# Designing a minibinder for an AraC-like DNA-binding protein

The target is an AraC-like DNA-binding protein from Bacteroidota, shown in a sequence that may cover just one domain: MRNPIPTEYVSRKAEILARFKQVLEDHLDDFMAGRIEKMHEIKEIANIMGLHPVHLSKVIKLETGHHACYFYEQRILLEAKKLLADTTLPIGMIAHRLDYDVSNFTKFFKRFTGITPSSFRKSIANHSE

The starting binder has 73 residues: MTRAQRRRIRRLLRRLRRRFLRRNGRSAPFSFRAALASGVLSDAEEDELFDAMLDAGLVPYDDGDELAREFLA

The target site is largely helical. It includes nonpolar residues (I42, P53, V54, C69, F108), tyrosines (Y72, Y100), basic residues (K58, K61, K107, R111), acidic residues (E41, E73) and the polar H67 and N104.

All structures and binding effects here are computed, and none is measured. Each mutant is built on the running best and compared with it, and its mutations are kept only if it does better. Mutations always refer to the binder.

## Mutant 1: A34V and L36V

In binder helix 2, A34 grazes target N104, while the backbone of L36 hydrogen-bonds to target R111. Changing both to valine is predicted to weaken binding. V34 packs against N104, but V36 only brushes R111 and the hydrogen bond is gone. The larger residue at 34 may displace the helix, although the two effects cannot be separated.

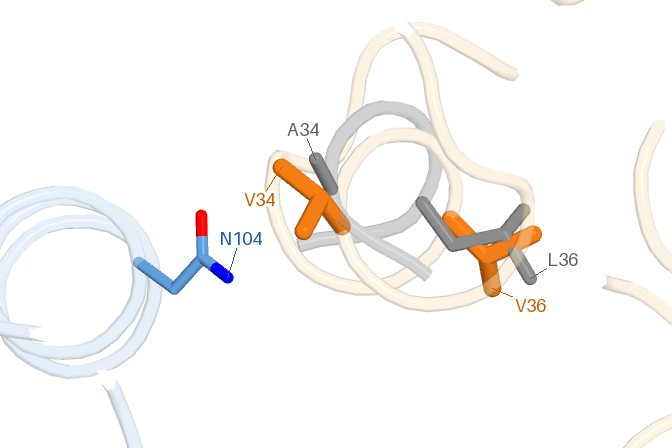
A34V and L36V near target N104, with old side chains gray, new ones orange and target residues blue. Throughout, dashed lines are the polar contacts of just the one model drawn; the text counts only contacts that most of the models share.

## Mutant 2: D62R

Binder D62, in helix 4, lies against target E41 and I42 and hydrogen-bonds to the backbone of target I42 and K43. Despite the like charge of E41, switching to arginine is predicted to weaken binding greatly. No reliable pose emerges. Aspartate probably accepts hydrogen bonds from backbone NH groups, which the arginine side chain cannot do.

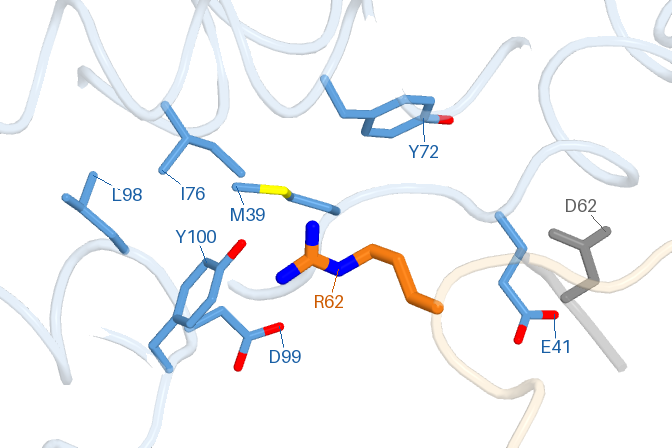
D62R laid onto the earlier design's pose, with target residues including M39, E41, Y72 and D99.

## Mutant 3: S38T

Binder S38, in helix 2, makes only glancing contact with target K107. Threonine here is predicted to strengthen binding, and this mutant becomes the running best. T38 packs against K107. Binder A34 also settles against target N104, binder F50 reaches target C69, and the backbone of binder A37 bonds to target R111. The added methyl group plausibly fills a gap and seats the helix more closely.

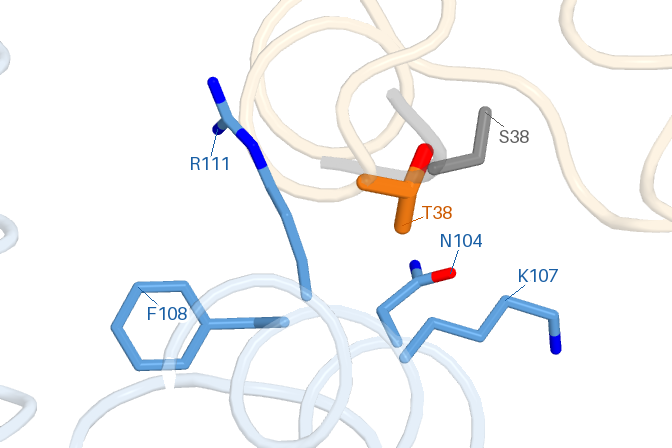
S38T with target N104, K107, F108 and R111.

## Mutant 4: D47Q

Binder D47, in helix 3, forms a salt bridge with target K61 and a hydrogen bond with target H67. With glutamine in its place, predicted binding is far weaker. The complex has no dependable pose, but the lost charge and extra length are both likely causes.

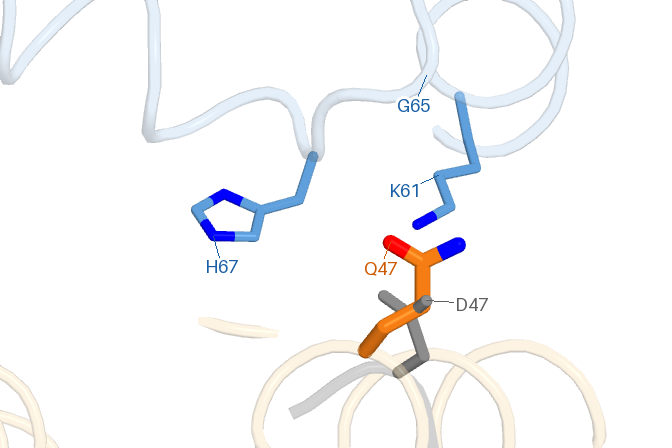
D47Q with target K61, G65 and H67.

## Mutant 5: L58M

Binder L58 sits in the loop after helix 3, just skimming target V54. Methionine leaves predicted binding about the same, so leucine stays. M58 touches V54 just as lightly, suggesting that neither side chain contributes much there.

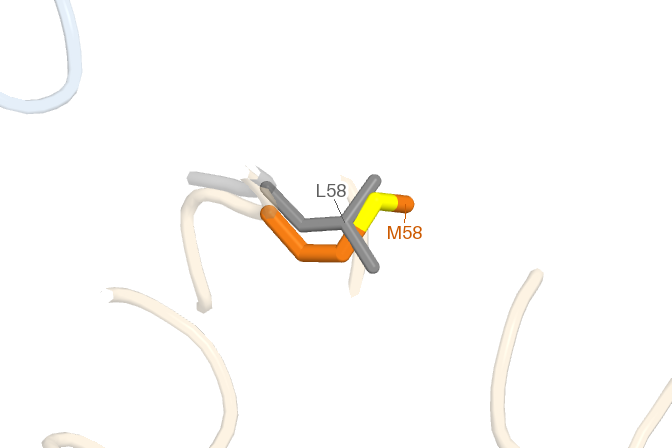
L58M, with no target residue close enough to be drawn.

## Mutant 6: E46L

Binder E46, in helix 3, rests on target H67. Leucine is predicted to weaken binding. It still packs on H67, and binder V59 and D63 gain contacts with target K43. However, binder A34, A37 and L54 lose their packing on target N104, F108 and V54, respectively. The binder appears to shift, for reasons the local contact does not reveal.

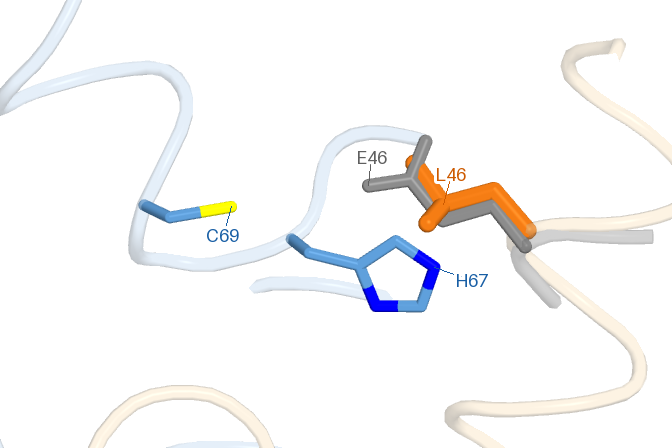
E46L with target H67 and C69.

## Mutant 7: L36V and L58I

Binder L36 bonds to target R111 through its backbone, and binder L58 lightly touches target V54. Together, valine at 36 and isoleucine at 58 are predicted to strengthen binding, and both enter the running best. V36 keeps the hydrogen bond, I58 has no consistent target contact, and binder A37 stops packing on target F108. These contacts do not explain the gain, and neither mutation can be credited from this comparison.

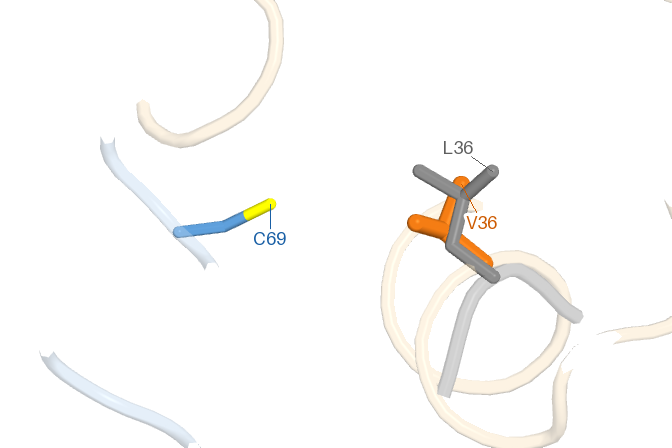
L36V with target C69.

## Mutant 8: D47Q

In the new running best, binder D47 still pairs with target K61 and H67. Glutamine is predicted to weaken binding here too, though less severely than before. Q47 lies against K61 without either polar interaction. Binder N24 also loses its packing on target K107, as does binder L54 on target V54. Simple contact seems a poor substitute for the charge pair.

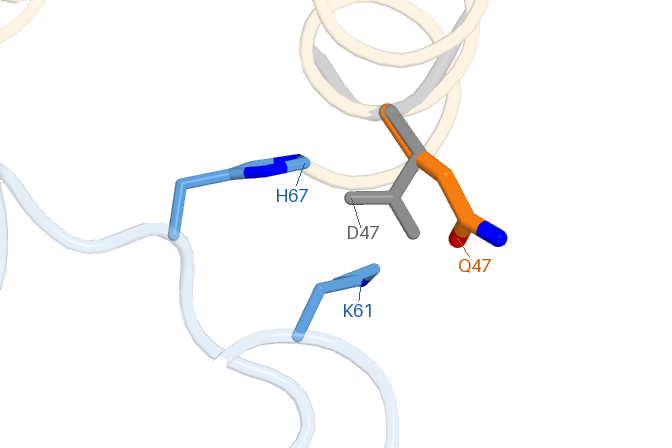
D47Q with target K61 and H67.

## Mutant 9: F20S

Binder F20, in helix 1, is at the fringe of target N104. Serine makes no appreciable difference to predicted binding and is not kept. S20 has no lasting target contact, and binder N24 loses a hydrogen bond to target K107. The aromatic ring apparently adds little in this design.

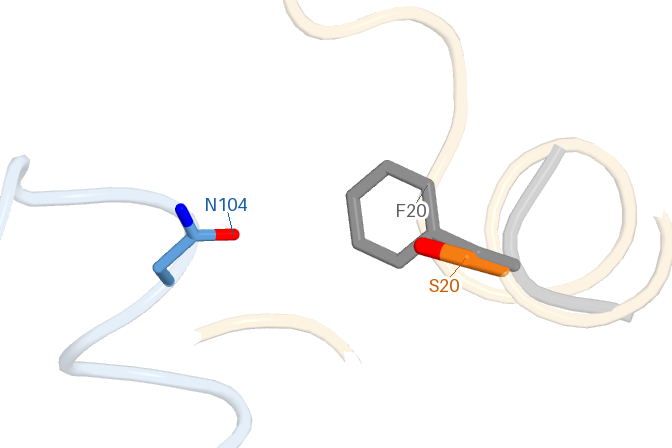
F20S with target N104.

## Mutant 10: D47H and D55T

Binder helix 3 presents D47 to target K61 and H67, and D55 forms a salt bridge with target K58. Replacing them with histidine and threonine is predicted to weaken binding sharply. H47 merely packs on K61, T55 makes no regular contact, and binder E46 leaves target H67. Losing both salt bridges is the likely cause, though the share due to D55T is unknown.

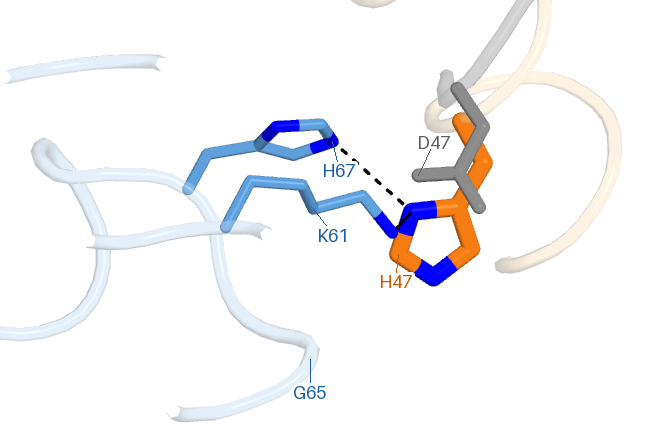
D47H with target K61, G65 and H67.

## Mutant 11: L54Q

Binder L54, in helix 3, nestles against target V54, S57 and K58. The prediction for glutamine is much weaker binding, and its pose is uncertain. Valine and the hydrocarbon stem of lysine offer a nonpolar surface, where an amide would probably shed water without finding enough polar partners.

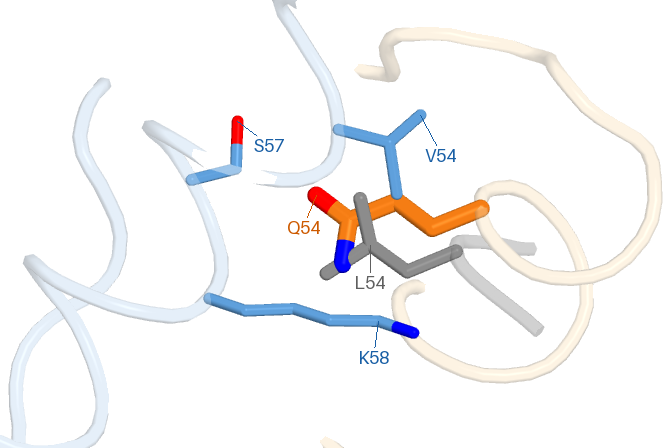
L54Q with target V54, S57 and K58.

## Mutant 12: E46L

Binder E46 packs on target H67, now in the design carrying V36 and I58. Again, leucine is predicted to weaken binding. This time it leaves H67 and grazes target R111. Salt bridges form from binder D43 to target R111 and from binder D51 to target K61, but binder D47 loses its bond to H67, and binder N24 and A34 lose packing. Both E46L mutants rearrange the interface, so glutamate may help hold helix 3 in position.

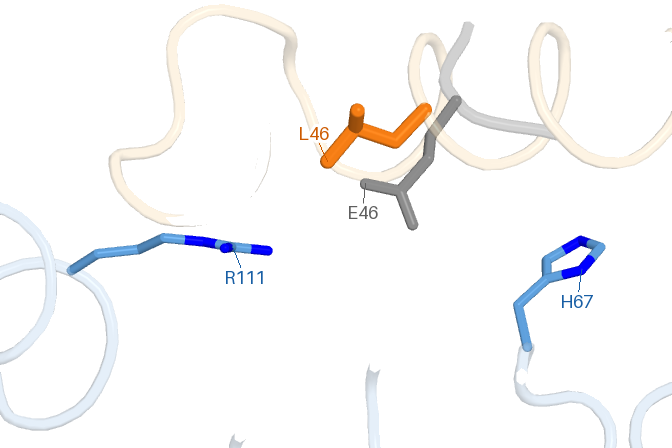
E46L with target H67 and R111.

## Mutant 13: D62G

Binder D62 packs along target E41, I42 and K43 and bonds to the backbone of the latter two. Glycine is predicted to weaken binding drastically, and the binder cannot be placed with confidence. Removing the side chain ends any repulsion from E41, but the lost hydrogen bonds probably matter more. Glycine may also loosen the helix.

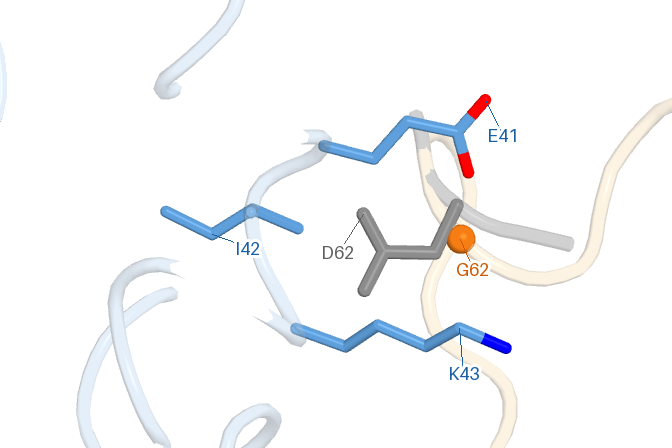
D62G with target E41, I42 and K43.

## Mutant 14: D47N

Binder D47 engages target K61 and H67, and asparagine offers nearly the same shape without the charge. Predicted binding falls steeply, with no trustworthy pose. Since size hardly changes, the carboxylate itself appears to be what counts, in agreement with the glutamine and histidine mutants.

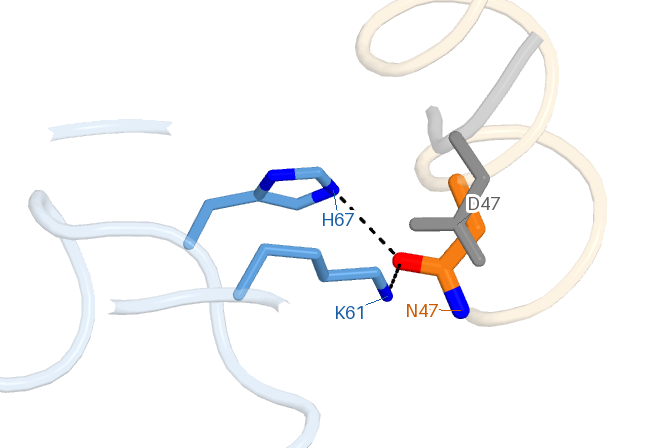
D47N with target K61 and H67.

## Mutant 15: N24P

Binder N24, in the loop after helix 1, packs on target K107 and hydrogen-bonds to it. Proline is predicted to strengthen binding and joins the running best. P24 bonds to K107 through its backbone. Neighboring binder R23 now hydrogen-bonds to target N104 and lies against K107, despite their like charges. Proline may stiffen the loop in a shape that presents these groups well.

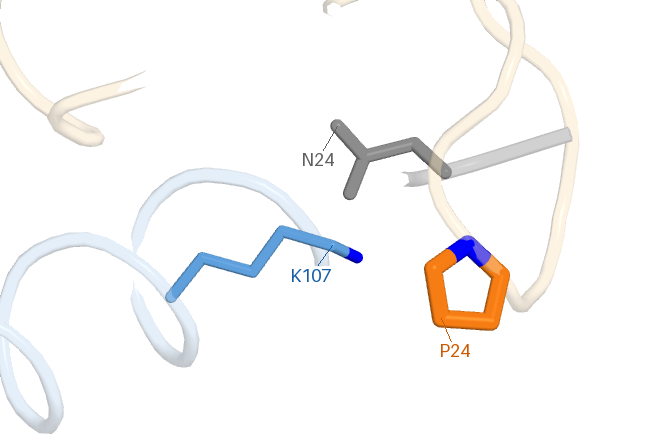
N24P with target K107.

## Mutant 16: R23K and D62Q

Binder R23 contacts target N104 and K107, while binder D62 bonds to the backbone of target I42 and K43. Lysine at 23 with glutamine at 62 is predicted to weaken binding greatly. K23 only grazes K107. Q62 packs on target E41 and makes a backbone hydrogen bond there, giving up the bonds to I42 and K43. Binder R33 switches its salt bridge from E41 to target D99, and binder L54 and Y61 lose some packing. The earlier mutants at 62 make D62Q a likely contributor, but R23K may also cost something.

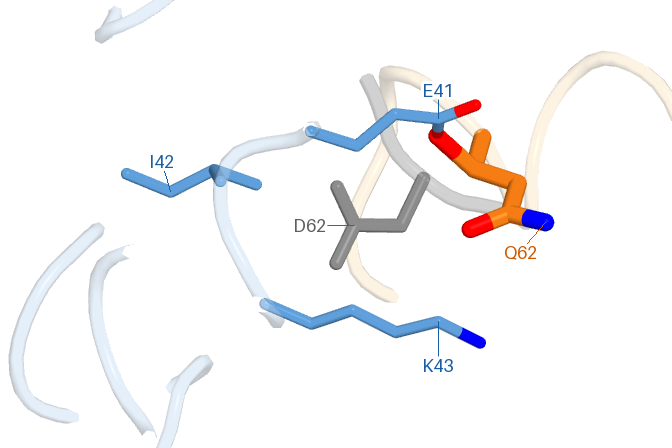
D62Q with target E41, I42 and K43.

## Mutant 17: A37V and L54E

Binder A37 fits against target E73 and Y100 and bonds through its backbone to target R111. Binder L54 covers target V54, S57 and K58. Introducing valine at 37 and glutamate at 54 gives far weaker predicted binding and no convincing pose. Valine may crowd a tight space, but a charge on the nonpolar patch could be enough by itself, given the result for L54Q.

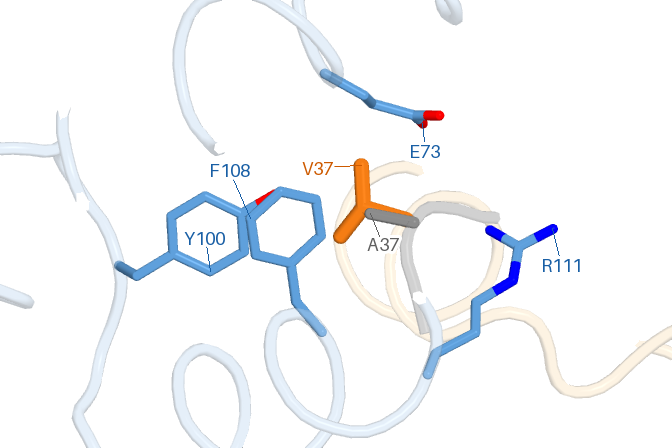
A37V laid onto the earlier design's pose, with target E73, Y100, F108 and R111.

## Mutant 18: R33V

Binder R33, in helix 2, forms a salt bridge with target E41. Valine is predicted to weaken binding severely, leaving the pose unresolved. It has neither the reach nor the charge to pair with E41. Arginine may also offset the repulsion between E41 and binder D62.

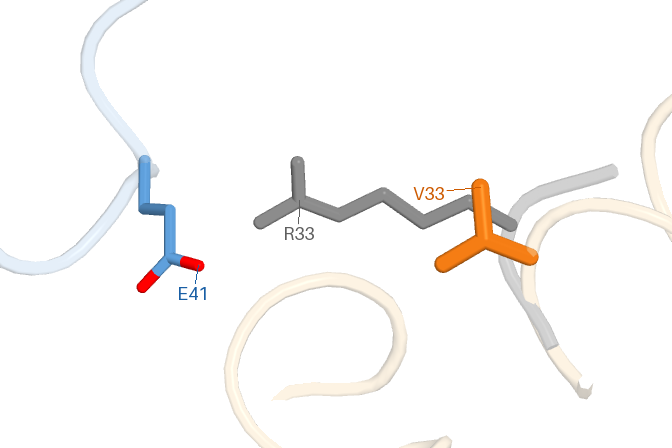
R33V with target E41.

## Mutant 19: V36L

The backbone of binder V36 hydrogen-bonds to target R111. Restoring the original leucine is predicted to weaken binding greatly. The hydrogen bond survives, and binder R26 even gains a backbone bond to target K107, so the contacts do not account for the loss. The smaller valine may simply fit better. This reversal supports a role for L36V in mutant 7 and casts suspicion on A34V in mutant 1, although the backgrounds differ.

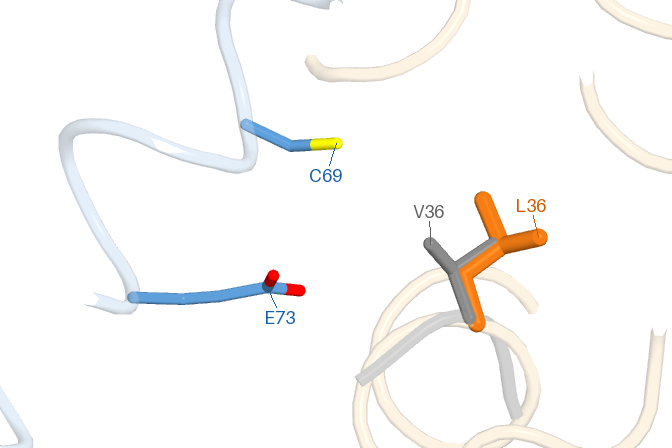
V36L with target C69 and E73.

## The final design

The overall best is mutant 15, which carries N24P, L36V, S38T and L58I. It has a confidently modelled interface and is predicted to bind far more strongly than the starting design.

Its sequence is: MTRAQRRRIRRLLRRLRRRFLRRPGRSAPFSFRAAVATGVLSDAEEDELFDAMLDAGIVPYDDGDELAREFLA

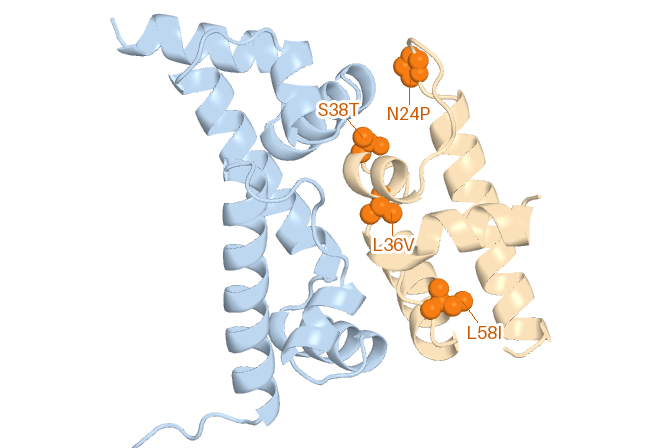
The final complex, with the target pale blue, the binder pale orange and side chains that differ from the start as orange spheres.

## What this target wants from a binder

The predictions favor specific polar partners around a nonpolar patch. Binder position 47 wants aspartate for target K61 and H67, position 62 wants aspartate for the backbone of target I42 and K43, and position 33 wants arginine for target E41. Binder E46 is preferred over leucine beside target H67. Binder D55 pairs with target K58, though its value is not tested alone.

Leucine is favored at binder position 54, against target V54. Binder F50 adds packing on target H67 and C69, and binder V59 and Y61 on target I42, but these three are untested.

Along the target surface from N104 to R111, the predictions favor compact residues: threonine at binder position 38, valine at 36 and proline in the loop at 24. The alanines at 34 and 37 are sensible to keep, although they are changed only in double mutants. Binder positions 20 and 58 appear more tolerant.

The changes to avoid, on these predictions, are removing the charges at 33, 46, 47 or 62, placing a polar side chain at 54, and returning to leucine at 36. Relieving a nearby like charge or gaining a salt bridge elsewhere is not expected to help if the established contacts are lost in exchange.